# Mutational analysis of a nanobody designed against a PqqD family protein

Target, a PqqD family protein from Actinomycetes: MRVRRAPVLDEVVRGEEAVVLVQGQILRVSALAHSVRELTADWTDLGDLAVALAARHGEPEGDPVELLRAVVADLEAAGLVETESPSQP

Starting nanobody (numbered sequentially, not by an antibody scheme): QVQLVETGGGLVQAGGSLRLSCAASGNISSFNEMGWYRQAPGKQRELVAAISSGGSTKYADSVQGRFTISRDNAKNAVYLQMNSLTPEDTAVYFCNAAKWYDRDKKVFIEYWGQGTQVTVSS

Backbone model:
């Protein structure tokens, strides 16, 4: 799976968090969720993204890849990122 | 698309009651926390009440005993019963919902409704 940030109408960074206006909704995202967008200007592998996020924010409770997958799924549903699965070879 | 939609606001006489409703639309998982904030003209937005998915509640001191928050987890909906209203309760009331992925590391996404006006006349 690869992740790339999606365009948003407006984004205001406050400290490490952000407030984002996208698709008529206002969201406040935590520092880690904001970093997902910062680190994915280009298509980025989910595993590589998890490593980069752990370097910035430390290791989470539980499995870092599964936490990130859940965050990315919700960010995608809100229109903040896009995801791409590899095509079947 | 996730959207929070508030209903139930309006004009009411002092001493009256209103019931606000907020439901999440779209294809989303359940929220860990849902609640209500309000903002009066010239004031900062303040917490009114919050409720966890497990049913634990929290209230601002100014509304304790007069307002009751409840939720329907199956509908991703939250309600605010407002009794004994006074003009000081006049504000725009915002629905709020949050999903937490790691509380220790503060990993979350928080959603806001557009607000519904409540006006309490003297």
């Amino acid at each position: 799976m690869r992740v790339r940030r999606a365009p948003v109408l407006d984004e205001v960074v406050r400290g490490e968090e952000a407030v984002v206006l996208v698709q008529g909704q206002i969201l406040r995202v935590s520092a880690l969720a904001h970093s997902v967008r910062e680190l994915t200007a280009d298509w980025t592998d989910l595993g590589d993204l998890a490593v980069a996020l752990a370097a910035r924010h430390g290791e989470p409770e539980g499995d870092p890849v599964e936490l990130l997958r859940a965050v990315v799924a919700d960010l995608e549903a809100a229109g903040l990122v896009e995801t791409e699965s590899p095509s079947q070879p | 698309q996730v959207q929070l939609v508030e209903t139930g606001g309006g004009l009411v006489q002092a001493g009256g009651s209103l019931r606000l409703s907020c439901a999440a639309s779209g294809n989303i998982s359940s929220f860990n926390e849902m609640g209500w904030y309000r903002q009066a003209p010239g004031k900062q937005r303040e917490l009114v009440a919050a409720i966890s998915s497990g049913g634990s509640t929290k209230y601002a001191d100014s509304v304790q005993g007069r307002f009751t928050i409840s939720r329907d987890n199956a509908k991703n909906a939250v309600y605010l019963q407002m009794n004994s209203l006074t003009p000081e309760d006049t504000a725009v009331y915002f629905c709020n919902a949050a999903k937490w992925y790691d509380r220790d590391k503060k990993v979350f996404i928080e959603y806001w409704g557009q607000g519904t006006q409540v006006t309490v006349s003297s």

All structures and effects on binding described here are computational predictions, not measurements.

## Trial 1: Y101L

The CDR3 mutation Y101L ranks level with the starting design, which remains the reference. Binder Tyr101 lies against target Leu67, Ala70, Val71 and Asp74 and hydrogen-bonds to Asp74. Leucine touches only Val71 and Asp74, suggesting that the ring and its hydrogen bond are dispensable here.

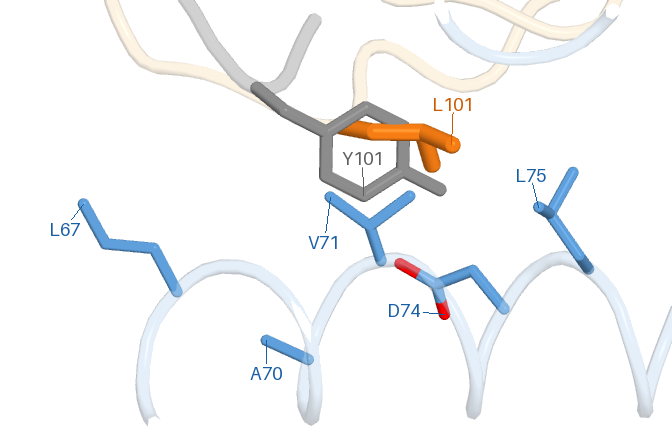
Y101L near target Leu67, Ala70, Val71, Asp74 and Leu75, with the old side chain gray, the new one orange and the target blue. In every panel, a dashed line is a polar contact in that particular model; the description keeps to bonds found in a majority of the models.

## Trial 2: Y101F/E110R

Y101F/E110R ranks far worse, and no reliable complex is predicted. In the reference, binder Glu110 forms a backbone hydrogen bond and a salt bridge with target Arg28. Arginine would confront that residue with a like charge, a plausible cause, although Tyr101 loses its hydroxyl at the same time.

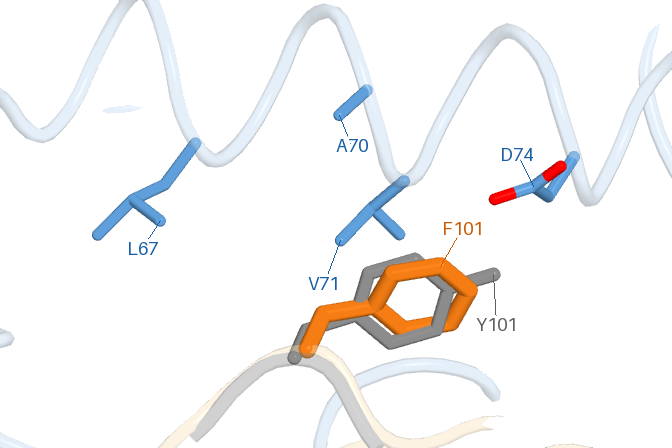
Y101F beside target Leu67, Ala70, Val71 and Asp74.

## Trial 3: G54D/I109L

G54D/I109L leaves the ranking essentially unchanged and is not retained. CDR2 position 54 makes no consistent target contact with either residue. Binder Leu109 keeps the isoleucine's contacts with target Asp74 and Leu75 and adds Leu27 and Val29, without net benefit.

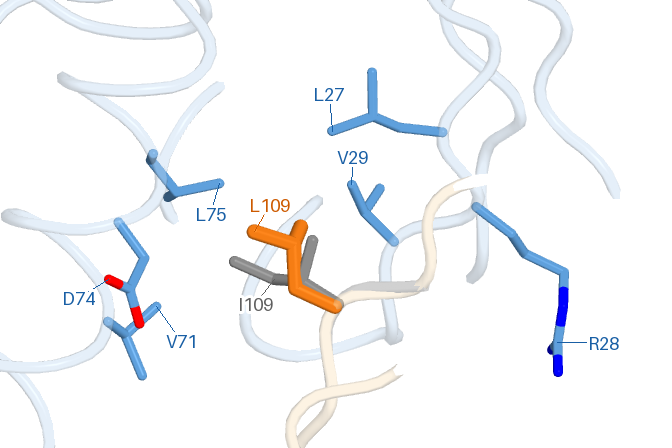
I109L among target Leu27, Val29, Asp74 and Leu75.

## Trial 4: Y101L/F108Y

Y101L/F108Y is computed to be strongly unfavorable, with no dependable binding mode. Binder Phe108 normally rests on target Glu17, Arg28, Val29 and Ser30, its backbone hydrogen-bonded to Ser30. Because Y101L alone is neutral, the added hydroxyl at 108, or the combination, is probably responsible.

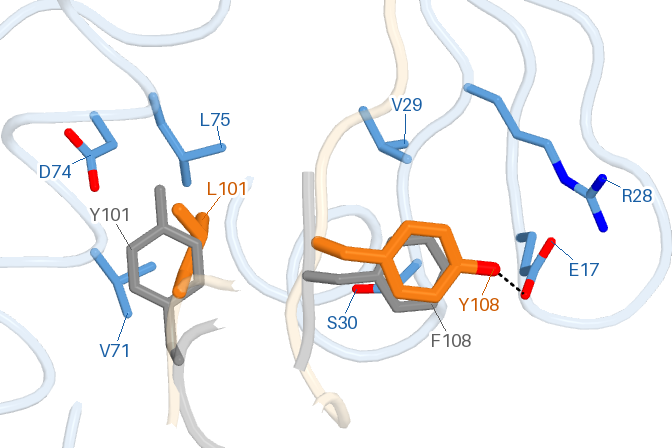
Y101L/F108Y with target Glu17, Arg28, Ser30, Val71 and Asp74.

## Trial 5: Y101F

On its own, Y101F is computed to be neutral, and the reference stands. Phenylalanine stays against target Ala70, Val71 and Asp74 but gives up the Leu67 contact and the Asp74 hydrogen bond. This tolerance points to E110R as the main liability in trial 2.

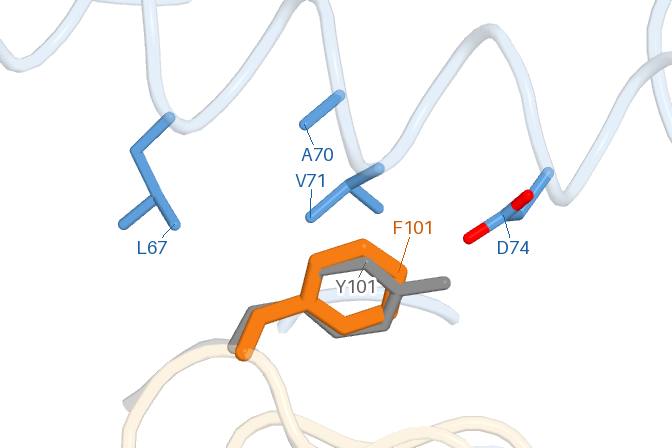
Y101F with target Leu67, Ala70, Val71 and Asp74.

## Trial 6: Y111E

With Y111E, the design ranks far worse and cannot be placed reliably on the target. Binder Tyr111 covers target Leu27, so glutamate presumably sets a charge against a surface better suited to nonpolar packing.

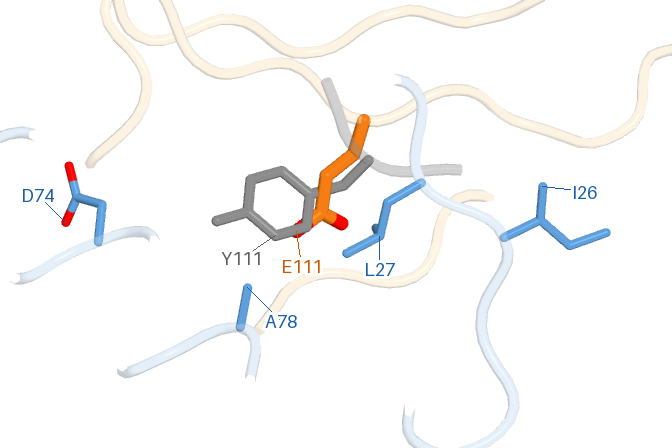
Y111E near target Ile26, Leu27, Asp74 and Ala78.

## Trial 7: A98Y

A98Y ranks better and becomes the reference. Binder Ala98, at the start of CDR3, has no persistent target contact, whereas tyrosine reaches far enough to hydrogen-bond to target Arg28. This bond may outweigh the contacts that binder Phe108 loses with target Glu17 and Val29.

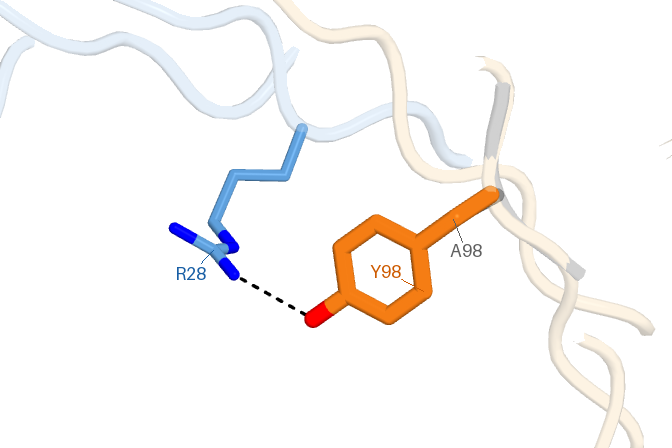
A98Y beside target Arg28.

## Trial 8: D104E/F108G

D104E/F108G ranks far below the new reference and yields no trustworthy complex. Binder Glu104 retains a negative charge at a position close to target Glu61. Glycine at 108 removes the ring that lies on target Arg28 and Ser30 and may loosen the backbone pairing with Ser30, although neither mutation is tested alone.

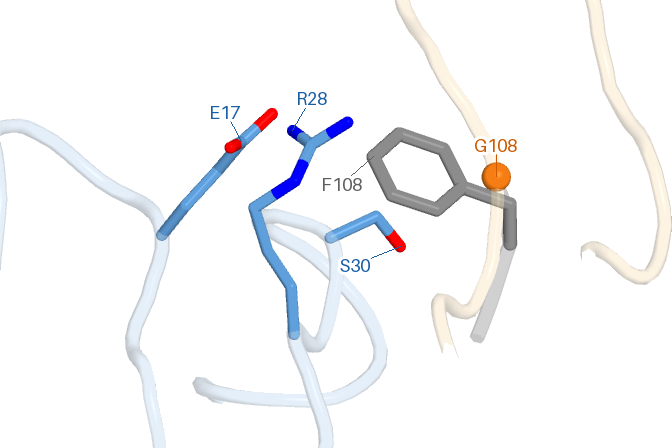
F108G laid onto the earlier design's pose, with target Glu17, Arg28 and Ser30.

## Trial 9: Y111W

Y111W makes no appreciable difference to the ranking and is not kept. Tryptophan preserves the contact with target Leu27 and adds Asp74, while the binder's N-terminus loses contacts with target Gln23 and Ala77. The site appears to accept a larger aromatic ring.

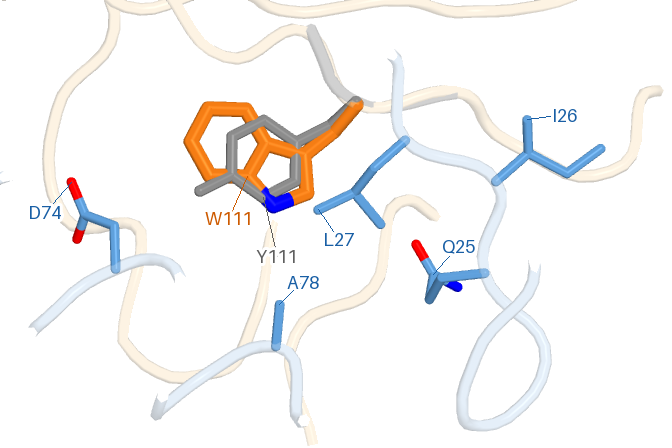
Y111W near target Leu27, Asp74 and Ala78.

## Trial 10: F108Y/E110R

F108Y/E110R is computed to be highly unfavorable, leaving the binding mode uncertain. Both original binder residues touch target Arg28, and the charge reversal would eliminate the salt bridge to it. The result echoes trials 2 and 4 without separating the two mutations.

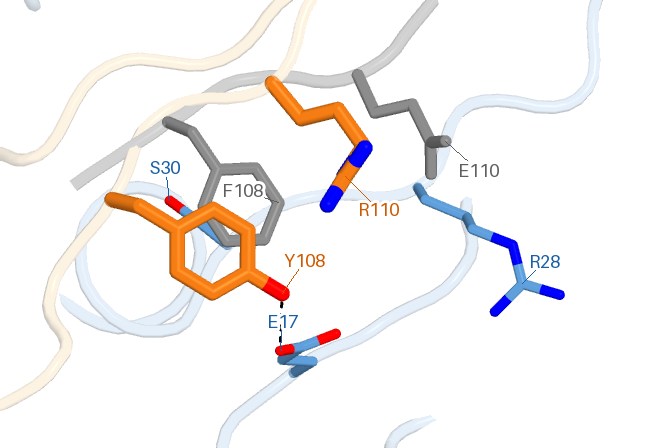
F108Y/E110R with target Glu17, Arg28 and Ser30.

## Trial 11: D104Y/K106S

D104Y/K106S is computed to be favorable, and both mutations are carried forward. Binder Asp104 sits near the like-charged target Glu61, whereas Tyr104 settles against target Leu32, Pro60, Leu67, Leu68 and Val71. Binder Lys106 only grazes target Ser30, while Ser106 hydrogen-bonds to it through its backbone. Exchanging repulsion for hydrophobic burial is a likely explanation, but the gain belongs to the pair.

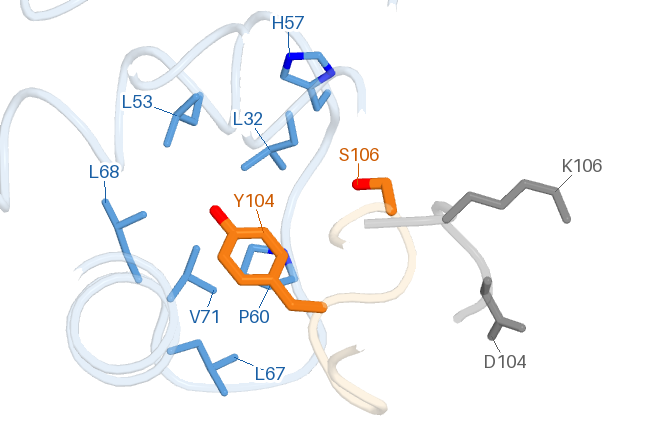
D104Y/K106S, with the old binder laid onto the new pose, near target Leu32, Pro60, Leu67, Leu68 and Val71.

## Trial 12: R103T/V107F

R103T/V107F ranks better and replaces the reference. Binder Thr103 keeps the backbone pairing with target Glu61 and the packing against Glu61 and Leu67, but lacks the arginine's side-chain hydrogen bond. Binder Phe107 extends the valine's contacts with target Leu32 and Val71 to Ala33 and Leu75. Fuller occupation of this nonpolar site between helices may explain the joint gain.

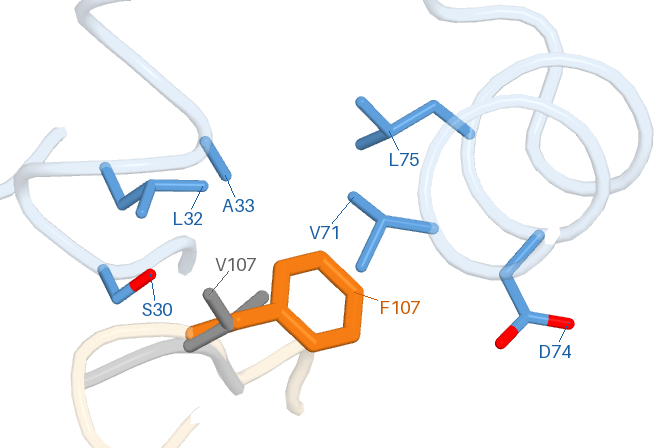
V107F among target Leu32, Ala33, Val71 and Leu75.

## Trial 13: Y98W/S106P

Y98W/S106P ranks alongside the reference and is not adopted. Binder Trp98 only brushes target Arg28, losing the tyrosine's hydrogen bond. Pro106, like serine, touches target Leu32 and bonds to Ser30 through its backbone, so the serine hydroxyl seems unnecessary. The contacts do not explain why losing the Arg28 bond carries no net cost.

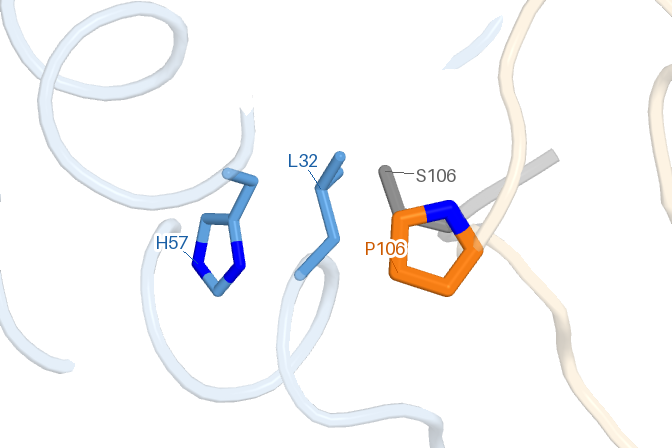
S106P near target Leu32 and His57.

## Trial 14: S29L/F107L

The S29L/F107L variant ranks far worse. CDR1 position 29 has only marginal contact with target Asp74 before and after. Binder Leu107 retains target Leu32, Ala33 and Val71 but no longer reaches Leu75, and binder Lys99 and Tyr101 lose packing on the same helix. The smaller side chain may underfill the site.

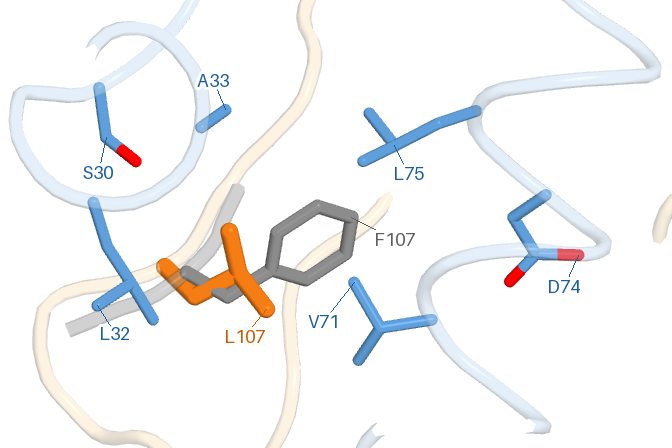
F107L among target Leu32, Ala33, Val71 and Leu75.

## Trial 15: N27Y

N27Y is computed to be neutral and is set aside. Binder Asn27, in CDR1, scarcely reaches target Ala77, and tyrosine finds no stable partner, as expected for a peripheral position.

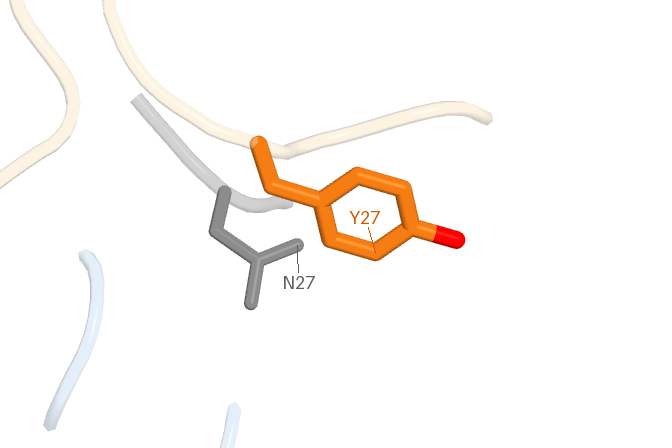
N27Y, with no target residue close enough to be drawn.

## Trial 16: F108Y/Y111W

F108Y/Y111W ranks worse than the reference. Binder Tyr108 gains a hydrogen bond to target Glu17 but loses packing against Glu17 and Arg28, while Trp111 keeps the tyrosine's contacts with target Leu27 and Ala78. Since Y111W is neutral in an earlier background, F108Y is the likelier cause, perhaps because the polar bond does not repay the lost packing.

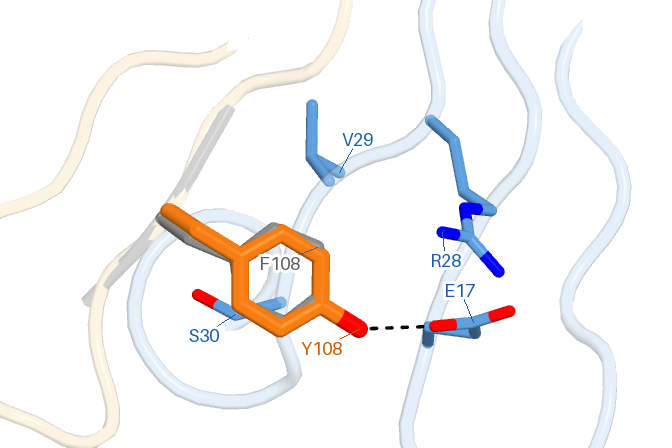
F108Y beside target Glu17, Arg28, Val29 and Ser30.

## Trial 17: S29N/F107I

S29N/F107I is computed to be strongly unfavorable. Binder residue 29 again stays at the edge of target Asp74, and Ile107, like leucine, falls short of target Leu75. The parallel with trial 14 suggests a need for a large ring at 107, although both trials also alter Ser29.

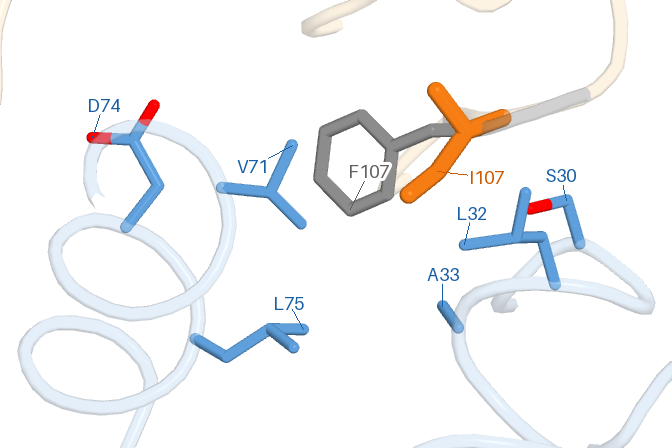
F107I among target Leu32, Ala33, Val71 and Leu75.

## Trial 18: K105R/Y111R

K105R/Y111R ranks far worse. Binder position 105 loses its faint contact with target Glu61. Arg111 still touches target Leu27 but not Ala78, and binder Val2 loses hydrogen bonds to target Gln25 and Ala77. Together with Y111E, this suggests that position 111 tolerates neither charge, though K105R may contribute.

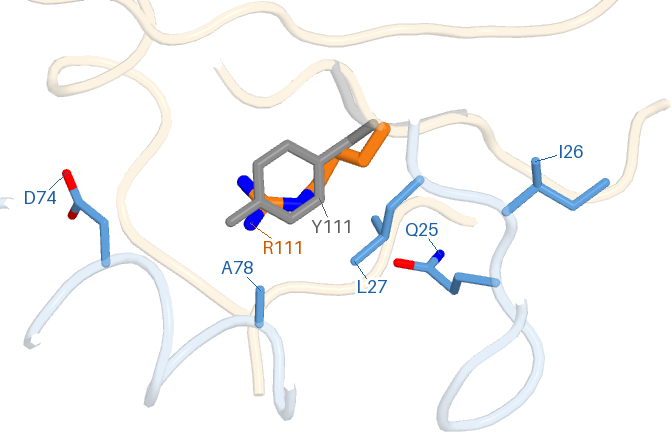
Y111R near target Gln25, Leu27, Asp74 and Ala78.

## Final design and predicted preferences

The best design, from trial 12, carries A98Y/R103T/D104Y/K106S/V107F and ranks far better than the start, with a confidently predicted interface.

Final sequence: QVQLVETGGGLVQAGGSLRLSCAASGNISSFNEMGWYRQAPGKQRELVAAISSGGSTKYADSVQGRFTISRDNAKNAVYLQMNSLTPEDTAVYFCNAYKWYDTYKSFFIEYWGQGTQVTVSS

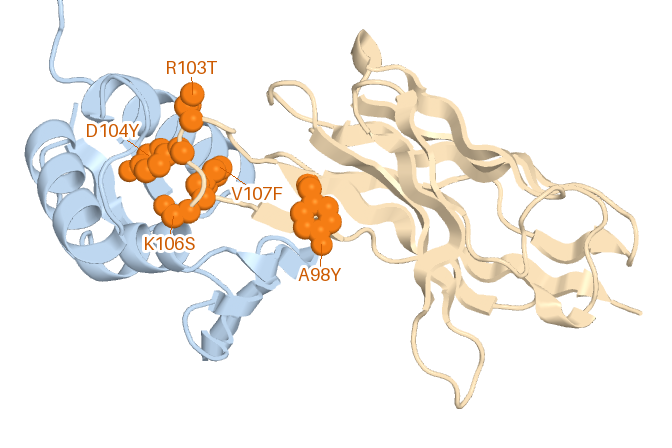
The final complex, with the target pale blue, the binder pale orange and side chains that differ from the start as orange spheres.

The predictions favor an interface carried by CDR3, with binder Phe108, Glu110 and framework Trp112 pairing backbone to backbone with target Ser30, Arg28 and Ile26. Target Arg28 is well served by an acidic residue at binder position 110 and by tyrosine rather than alanine at 98. The hydrophobic surface around target Leu32, Leu67, Val71 and Leu75 appears to prefer large aromatic side chains, supplied by binder Tyr104 and Phe107, although each is tested only in paired mutations. Phenylalanine is favored at binder position 108, and an uncharged aromatic residue at 111.

Binder positions 101, 106 and 109 tolerate some substitution, and the changes at 27 and 54 offer no computed gain. The predictions argue against a positive charge at 110, either charge at 111, tyrosine or glycine at 108, smaller aliphatic residues at 107, and probably an acidic residue at 104, next to target Glu61.